# Fitting a nanobody to a Deinococcus DUF1905 protein

The nanobody covers a surface made mostly of beta strands on its target, a DUF1905 domain-containing protein from Deinococcus. Valines and tryptophans form a hydrophobic patch there, lysine and arginines supply positive charge, and aspartates sit in nearby loops.

Target sequence: MKVRFTDGRVRVRIDDLELAALHAGTALRVQVPWEGGGWSLTLDPVLGHTVGEHGRLRVGVRDVLDTLSDPDREGVVLPGPPSVNVEKDYGPQHT

Starting nanobody: QVQLVESGGGLVQAGGSLRLSCAASGRTFGIAAMGWYRQAPGKQRELVAAINVFGIIKYGDFVKGRFTISRGNAKNTVYLQMNSLSVEDTAVYYCAASSELDTHGGSLGVEDMDYWGQGTQVTVSS

Backbone model:
């Protein structure tokens, strides 16, 4: 899973195996242990909305899984703050 | 938005050691990886060592255990300990940073870096 955090925006890119895990009901999580407690991001396949506290972002993707599985769609934008783009990643790391 | 300041370069005899330091300042919240890249005259810029926020480290093949990257206690600081230096290590050494986190430990190449320092000259004499 690739995560980019910029000025009020988050871009998350997931591969086919990660999308399959979401469809199977498995959440995808990244935890970054920075000085002062770090941050985390979770893509949650059973949550229908986004919940955030300082340093913790749980992105509900329940209602967008079908959109993410559509071969004609590159991703979805979940409104913020922060705005979260969940995109499909077909890059070399896929294998 | 992000400034990278290198220090610790200079002239050293073959077989010697140097320690490079890099500090990031500005809008550093999104920095997910930092590293060292070098360029000798007439050569392409190449990975020396990089580390991401998970502590995943990648070295260039030429390093062969001679160099060690580490993070400082303060976030957004990295060090490069260079031992057993040879004339072939003479180059400008650049600190670089990326805002892309890859949970599989990728995105540490030259092409993946978003921010670059001015570089510090390392010269190894025989």
């Amino acid at each position: 899973m690739k995560v980019r955090f910029t000025d009020g925006r988050v871009r998350v890119r997931i591969d086919d195996l990660e999308l399959a895990a979401l469809h199977a009901g498995t959440a995808l999580r990244v935890q970054v242990p920075w000085e002062g407690g770090g941050w985390s991001l979770t893509l949650d396949p059973v949550l229908g909305h986004t919940v955030g506290e300082h340093g913790r972002l749980r992105v509900g993707v329940r209602d967008v899984l079908d959109t993410l599985s559509d071969p004609d769609r590159e991703g979805v934008v979940l409104p913020g703050p922060p705005s979260v783009n969940v995109e499909k990643d077909y890059g070399p790391q896929h294998t | 938005q992000v400034q990278l300041v290198e220090s610790g370069g200079g002239l050293v005899q073959a077989g010697g050691s140097l320690r490079l330091s890099c500090a990031a300042s500005g809008r550093t919240f999104g920095i997910a990886a930092m590293g060292w890249y070098r360029q000798a005259p007439g050569k392409q810029r190449e990975l020396v060592a990089a580390i991401n926020v998970f502590g995943i480290i990648k070295y260039g093949d030429f390093v062969k255990g001679r160099f060690t990257i580490s993070r400082g206690n303060a976030k957004n600081t990295v060090y490069l300990q260079m031992n057993s230096l040879s004339v072939e290590d003479t180059a400008v050494y650049y600190c670089a940073a990326s805002s892309e986190l890859d949970t599989h430990g990728g995105s540490l190449g030259v092409e993946d870096m978003d921010y670059w320092g001015q570089g510090t000259q390392v010269t190894v004499s025989s």

Residues are numbered sequentially along each chain, without an antibody numbering scheme, and the binder's variable loops are called CDR1, CDR2 and CDR3. Every structure and outcome here is computed, and none has been tested experimentally. Each mutant is built from, and compared with, the best design so far.

## The binder's loops against the target's strands

Problem: What happens on changing both phenylalanine 54 to aspartate in CDR2 and glutamate 100 to tyrosine in CDR3?

Solution: Predicted affinity falls sharply. Binder Phe54 rests against the target's Val30 and Val32, while binder Glu100 lies against target Lys2 and forms salt bridges with Arg4 and Arg13. The mutant cannot be placed reliably. Either putting charge on a hydrophobic patch or removing it from a basic one could be responsible.

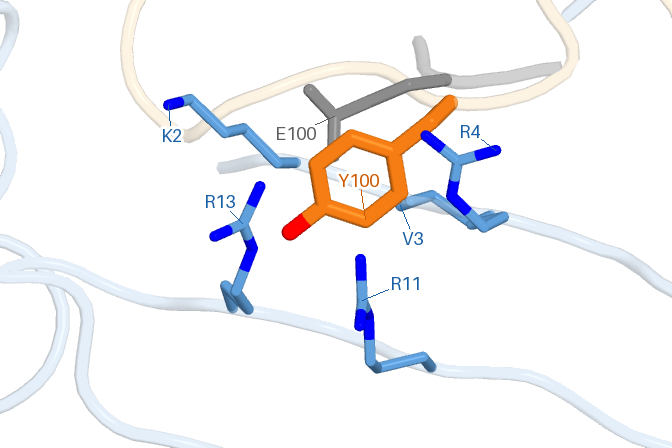
Glutamate 100 to tyrosine, overlaid on the earlier pose, with the old side chain gray, the new one orange, and target residues including Lys2, Arg4 and Arg13 blue. Throughout, dashed lines are the polar contacts of just the one model drawn; a bond that most other predictions lack is treated as absent in the text.

Problem: How does threonine 103 to serine in CDR3 fare?

Solution: The calculation strongly disfavors it. Thr103 hydrogen-bonds to the backbone of the target's Met1 and nestles against Met1 and Val30. Serine keeps the hydroxyl yet yields no dependable pose, suggesting that threonine's methyl group matters for packing or loop shape.

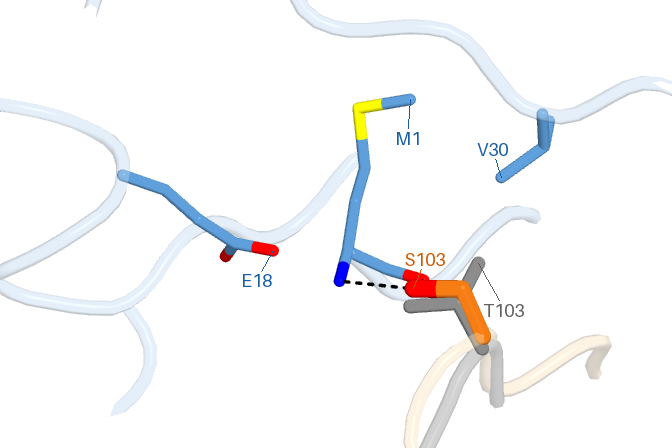
Threonine 103 to serine beside target Met1, Glu18 and Val30.

Problem: What does histidine 104 to tyrosine, next along CDR3, do?

Solution: It is expected to hurt badly. His104 only grazes the target's Met1, Asp15 and Glu18, and the mutant's placement is uncertain. Such light contacts explain little, though a larger, neutral ring may suit this acidic spot poorly.

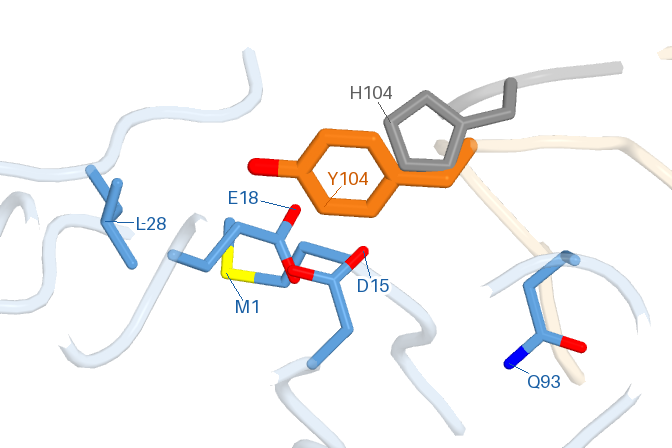
Histidine 104 to tyrosine, overlaid on the earlier pose near target Met1, Asp15 and Glu18.

Problem: What follows from leucine 101 to aspartate in CDR3?

Solution: The mutation is predicted to destabilize the complex greatly. Leu101 shares a backbone hydrogen bond with the target's Val3 and leans on its Trp39. Aspartate gives no trustworthy pose, probably because burying a carboxylate among nonpolar groups is costly.

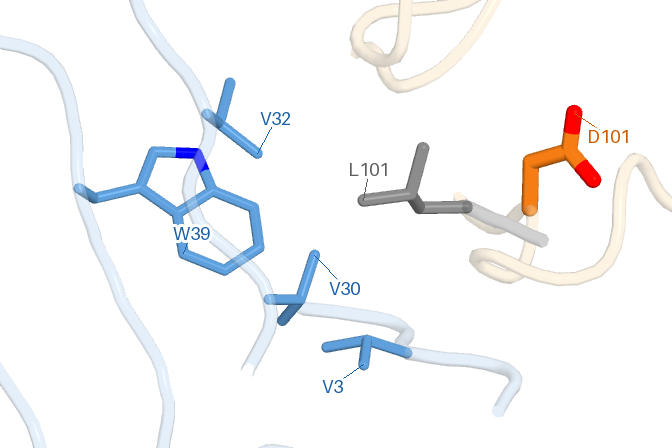
Leucine 101 to aspartate, overlaid on the earlier pose among target Val3, Val30, Val32 and Trp39.

Problem: How does serine 99 to glycine in CDR3 compare?

Solution: Predicted affinity rises, and Gly99 is carried forward. Serine's hydrogen bond to the target's Arg4 disappears, as does binder Glu100's salt bridge to that arginine. Glycine merely brushes target Val3, Arg4 and Phe5. These losses do not explain the gain, though glycine's flexibility may let the loop settle more comfortably.

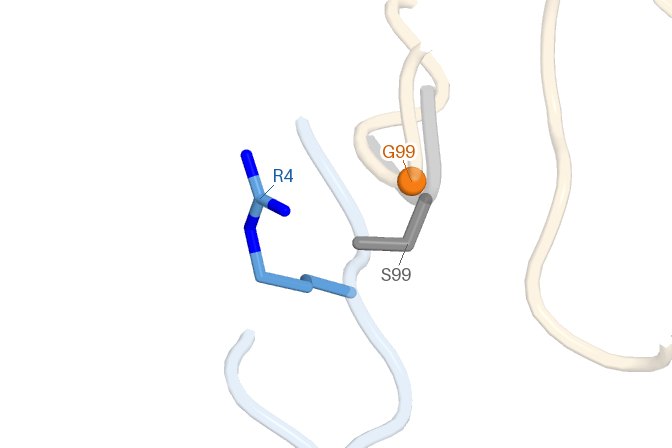
Serine 99 to glycine beside target Arg4.

Problem: What comes of pairing histidine 104 to tyrosine with serine 107 to valine, both in CDR3?

Solution: The pair is heavily disfavored by the calculation. His104 skims the target's Met1, Asp15 and Glu18, and binder Ser107 skims target Lys2, whereas the mutant has no reliable position. Tyrosine alone fared similarly, so it may suffice to explain this, leaving valine's effect unknown.

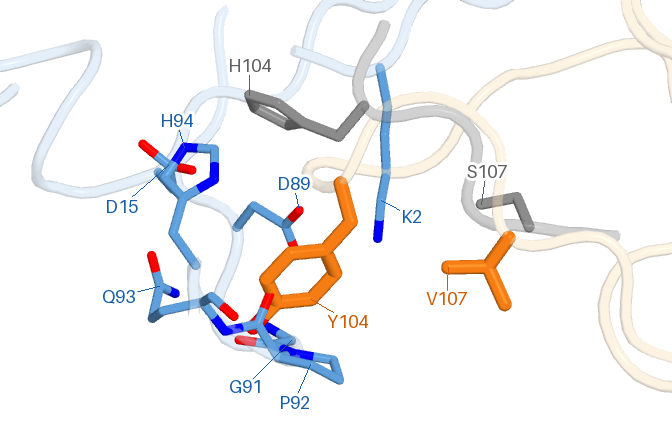
Histidine 104 to tyrosine and serine 107 to valine, overlaid on the earlier pose near target Lys2, Asp15 and Gln93.

## The hydrophobic patch and its surroundings

Problem: What is the effect of leucine 101 to valine?

Solution: It is predicted to stabilize the complex and joins the best design so far. Valine keeps the backbone bond to the target's Val3 and the contact with its Trp39, and adds packing against target Val3 and Val32. Branching near the backbone favors an extended conformation, which may suit pairing with a strand.

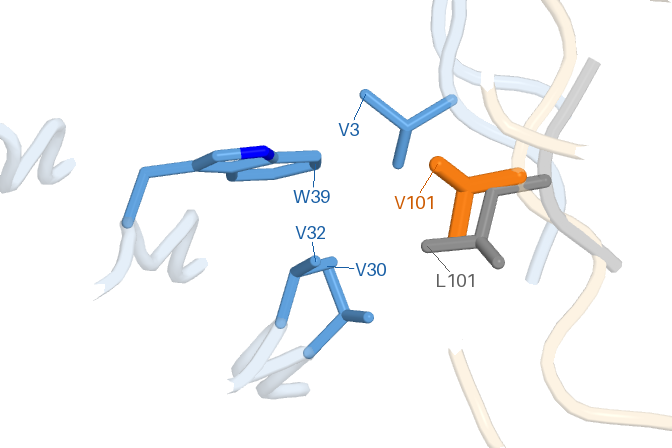
Leucine 101 to valine among target Val3, Val30, Val32 and Trp39.

Problem: How does the complex respond to threonine 103 to isoleucine?

Solution: Predicted affinity falls steeply. Isoleucine still touches the target's Met1 and Val30, and binder Phe29 gains contact with target Phe5, but the hydrogen bonds to Met1 vanish. Taken with the serine mutant, this suggests that the position needs threonine's hydroxyl and methyl together.

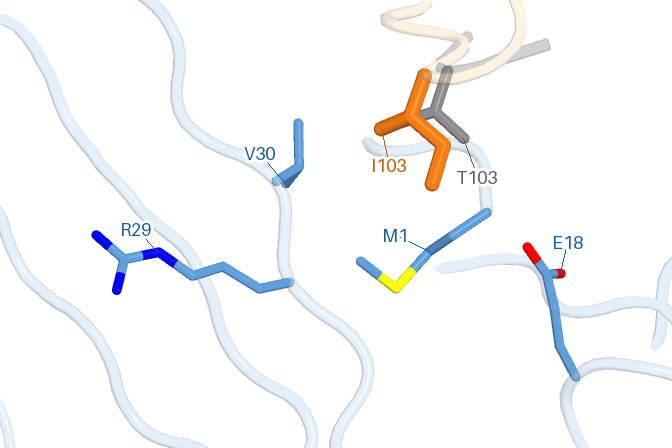
Threonine 103 to isoleucine beside target Met1, Glu18, Arg29 and Val30.

Problem: What does serine 98 to glutamate in CDR3 do?

Solution: Predicted affinity is about unchanged, so serine stays. Ser98 scarcely reaches the target's Arg4, and glutamate finds no lasting partner despite its complementary charge. Elsewhere, binder Phe29 trades target Trp34 for Phe5, while binder Val53 and Arg71 pick up Trp34, with no evident net benefit.

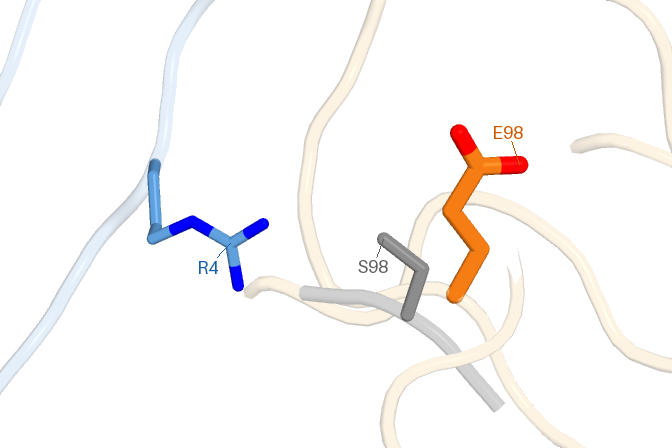
Serine 98 to glutamate near target Arg4.

Problem: What if glutamate 100 to aspartate accompanies valine 101 to leucine?

Solution: Together they are expected to hurt severely. At this stage Glu100 contacts the target's Lys2 and bridges to its Arg11 and Arg13, while binder Val101 fits against target Val3, Val32 and Trp39. No convincing pose emerges for the mutant. Aspartate may be too short for the arginines, but a favored mutation is also being reversed.

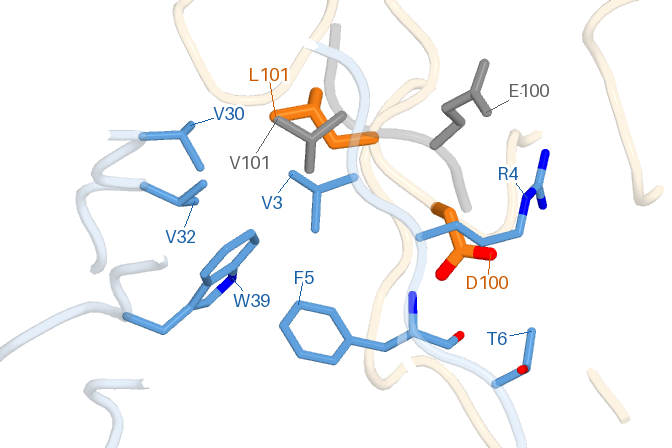
Glutamate 100 to aspartate and valine 101 to leucine, overlaid on the earlier pose near target Val3, Arg4, Val32 and Trp39.

Problem: How do phenylalanine 54 to leucine and glycine 99 to leucine fare together?

Solution: The calculation favors the pair, and both are kept. Leu54 retains contact with the target's Val30 but gives up Val32, which binder Val101 also loses. Leu99 presses against target Arg4, which glycine hardly met, and binder Glu100 now does too. Covering the arginine's hydrocarbon stem may help, although neither mutation is tested alone.

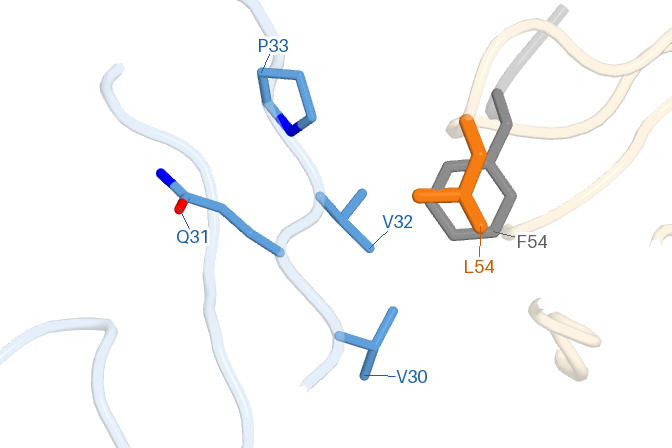
Phenylalanine 54 to leucine beside target Val30, Gln31, Val32 and Pro33.

Problem: What results from valine 101 to leucine with histidine 104 to lysine?

Solution: Predicted affinity rises, making this the best design so far. Leucine preserves valine's backbone bond to the target's Val3 and its contact with target Trp39. Lys104 replaces histidine's faint contacts with a salt bridge to target Asp15, and binder Glu100 exchanges packing against target Arg4 for a bridge to Arg11. Lysine's charge pairing is a plausible cause, though it is not isolated.

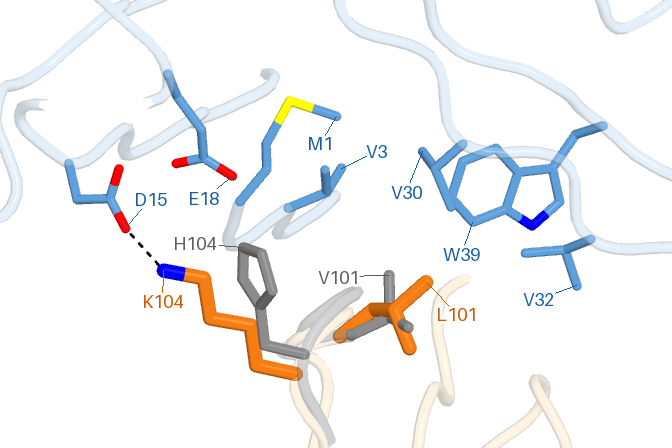
Valine 101 to leucine and histidine 104 to lysine with target Val3, Asp15, Glu18 and Trp39.

## CDR3 along the target's first strand

Problem: What happens with glutamate 100 to alanine?

Solution: It is predicted to destabilize the complex substantially. Glutamate lies along the target's Lys2 and pairs with its Arg11, whereas alanine only grazes target Val3 and Arg4. Because this mutation comes alone, it is the clearest sign that a long, acidic side chain suits this basic surface.

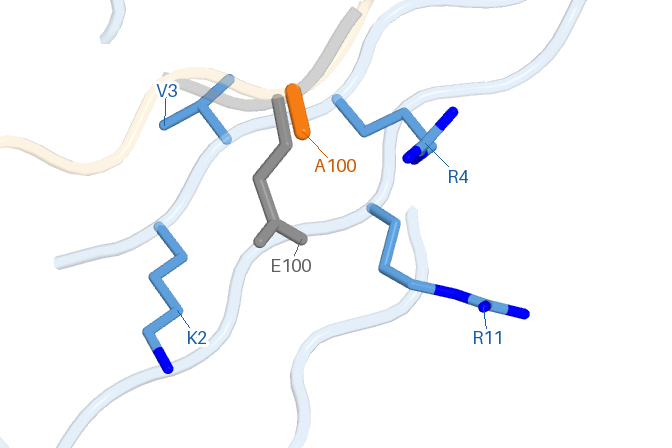
Glutamate 100 to alanine near target Lys2, Val3, Arg4 and Arg11.

Problem: How does leucine 101 to tryptophan compare?

Solution: Tryptophan is strongly disfavored by the calculation. It keeps the backbone bond to the target's Val3 and extends its packing from target Trp39 to Val3 and Val32, but binder Glu100 loses its bridge to target Arg11. The bulky ring may displace the loop, so touching more residues need not mean fitting better.

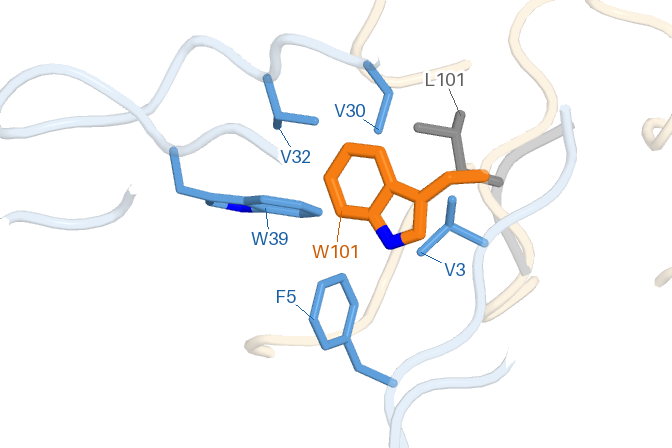
Leucine 101 to tryptophan among target Val3, Phe5, Val32 and Trp39.

Problem: What do leucine 99 to tyrosine and leucine 101 to tyrosine do together?

Solution: Predicted affinity falls a long way. Tyr99 loses leucine's close fit against the target's Arg4, while binder Tyr101 keeps the backbone bond and spreads over target Val3, Phe5, Val32 and Trp39. Binder Glu100 switches from target Arg11 to Arg4. In CDR1, Arg27 and Phe29 let go of target Asp7 and Phe5 respectively, suggesting that the added bulk shifts the binder.

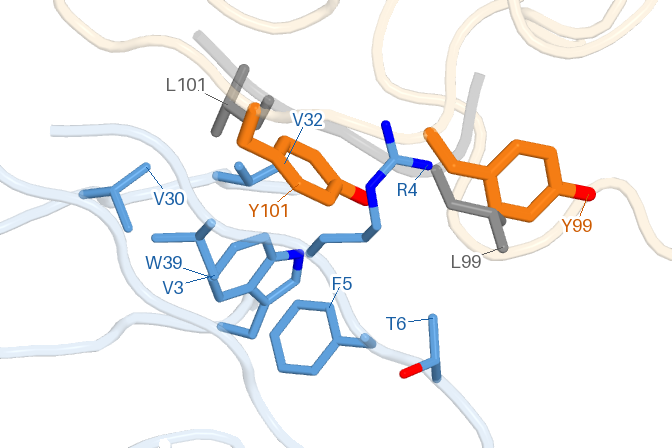
Leucines 99 and 101 to tyrosine near target Val3, Arg4, Phe5 and Trp39.

## Contacts flanking the strand pairing

Problem: What is the effect of leucine 54 to isoleucine with aspartate 102 to asparagine, in CDR2 and CDR3?

Solution: The combination is expected to hurt. Isoleucine only skims the target's Val30, Gln31 and Val32, where leucine sits against Val30. Asn102 still meets target Lys2 but lacks aspartate's charge. Binder Thr103 gains packing with target Met1, while binder Glu100 loses its bridge to target Arg11. Looser packing or weaker charge attraction could each contribute.

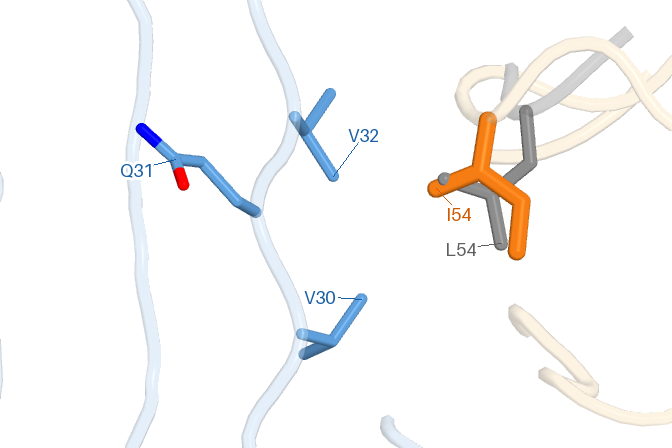
Leucine 54 to isoleucine beside target Val30, Gln31 and Val32.

Problem: What follows from glutamate 100 to aspartate plus aspartate 102 to methionine?

Solution: The calculation disfavors this mutant by a wide margin. Both original residues contact the target's Lys2, and the glutamate also pairs with target Arg11. The mutant's arrangement is too uncertain to read. Shortening one acid and removing the other may spoil the match to the basic surface, but their effects cannot be separated.

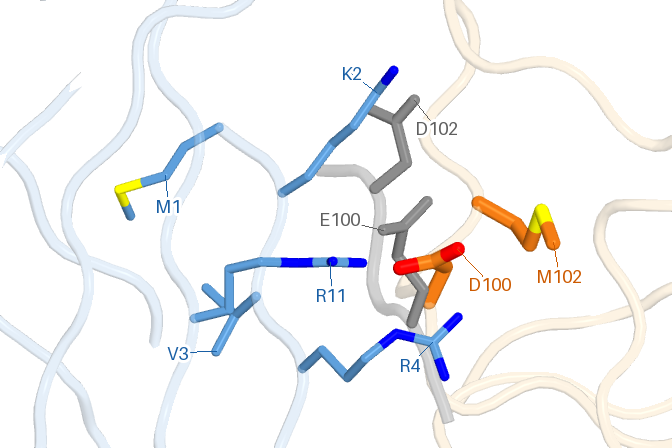
Glutamate 100 to aspartate and aspartate 102 to methionine, overlaid on the earlier pose near target Lys2, Arg4 and Arg11.

Problem: How does arginine 27 to lysine in CDR1 fare?

Solution: The calculation is essentially indifferent, and arginine remains. Its salt bridge to the target's Asp7 dwindles to a glancing contact with lysine. Binder Glu100 also loses its bridge to target Arg11, while binder Thr103 gains packing with target Met1. Neither bridge appears indispensable, so glutamate's value probably extends beyond one partner.

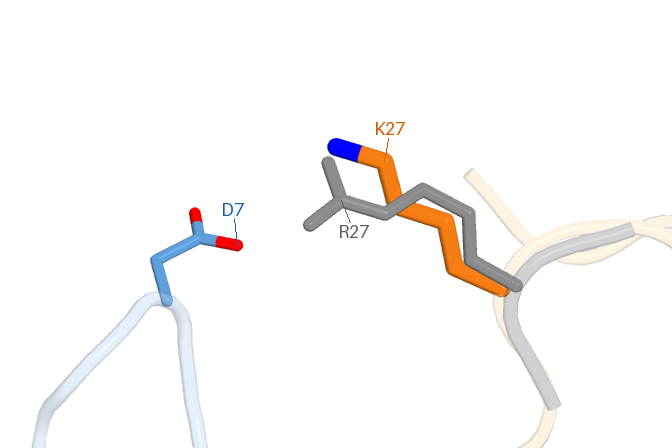
Arginine 27 to lysine beside target Asp7.

## The whole interface

The best design overall comes from the mutant pairing valine 101 to leucine with histidine 104 to lysine. It differs from the start by Leu54, Leu99 and Lys104. Its interface is modelled with confidence, and its predicted affinity is far higher.

Final nanobody: QVQLVESGGGLVQAGGSLRLSCAASGRTFGIAAMGWYRQAPGKQRELVAAINVLGIIKYGDFVKGRFTISRGNAKNTVYLQMNSLSVEDTAVYYCAASLELDTKGGSLGVEDMDYWGQGTQVTVSS

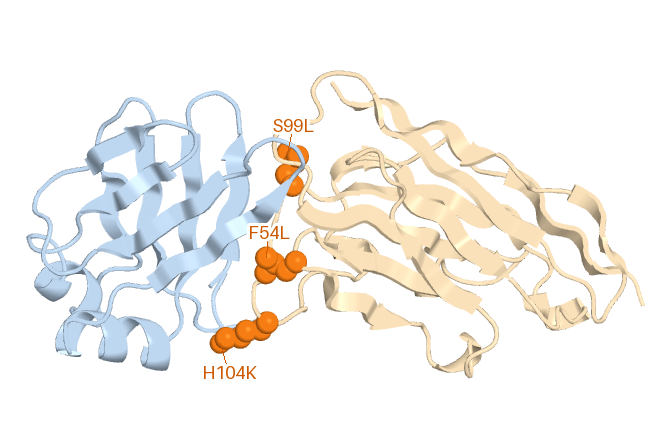
The final complex, with the target pale blue, the binder pale orange and side chains that differ from the start as orange spheres.

The predictions favor a CDR3 whose backbone hydrogen-bonds to the target's Val3 and Met1 through binder positions 101 and 103. Position 101 suits a modest aliphatic side chain against target Trp39. Valine wins the direct comparison, although the final design carries leucine. Position 103 favors threonine, which combines hydrogen bonding with packing.

Around this core, the favored binder matches charges, with Glu100 and Asp102 by the target's basic residues, Lys104 facing target Asp15, and the unvaried Asp114 facing target Arg4. Its Leu54 and Leu99, favored as a pair, cover target Val30 and Arg4. Binder positions 27 and 98 tolerate the mutations tried.

The calculations argue against aspartate or large aromatic rings at binder position 101, serine or isoleucine at 103, tyrosine at 104, and removing, or probably even shortening, the acidic side chain at 100.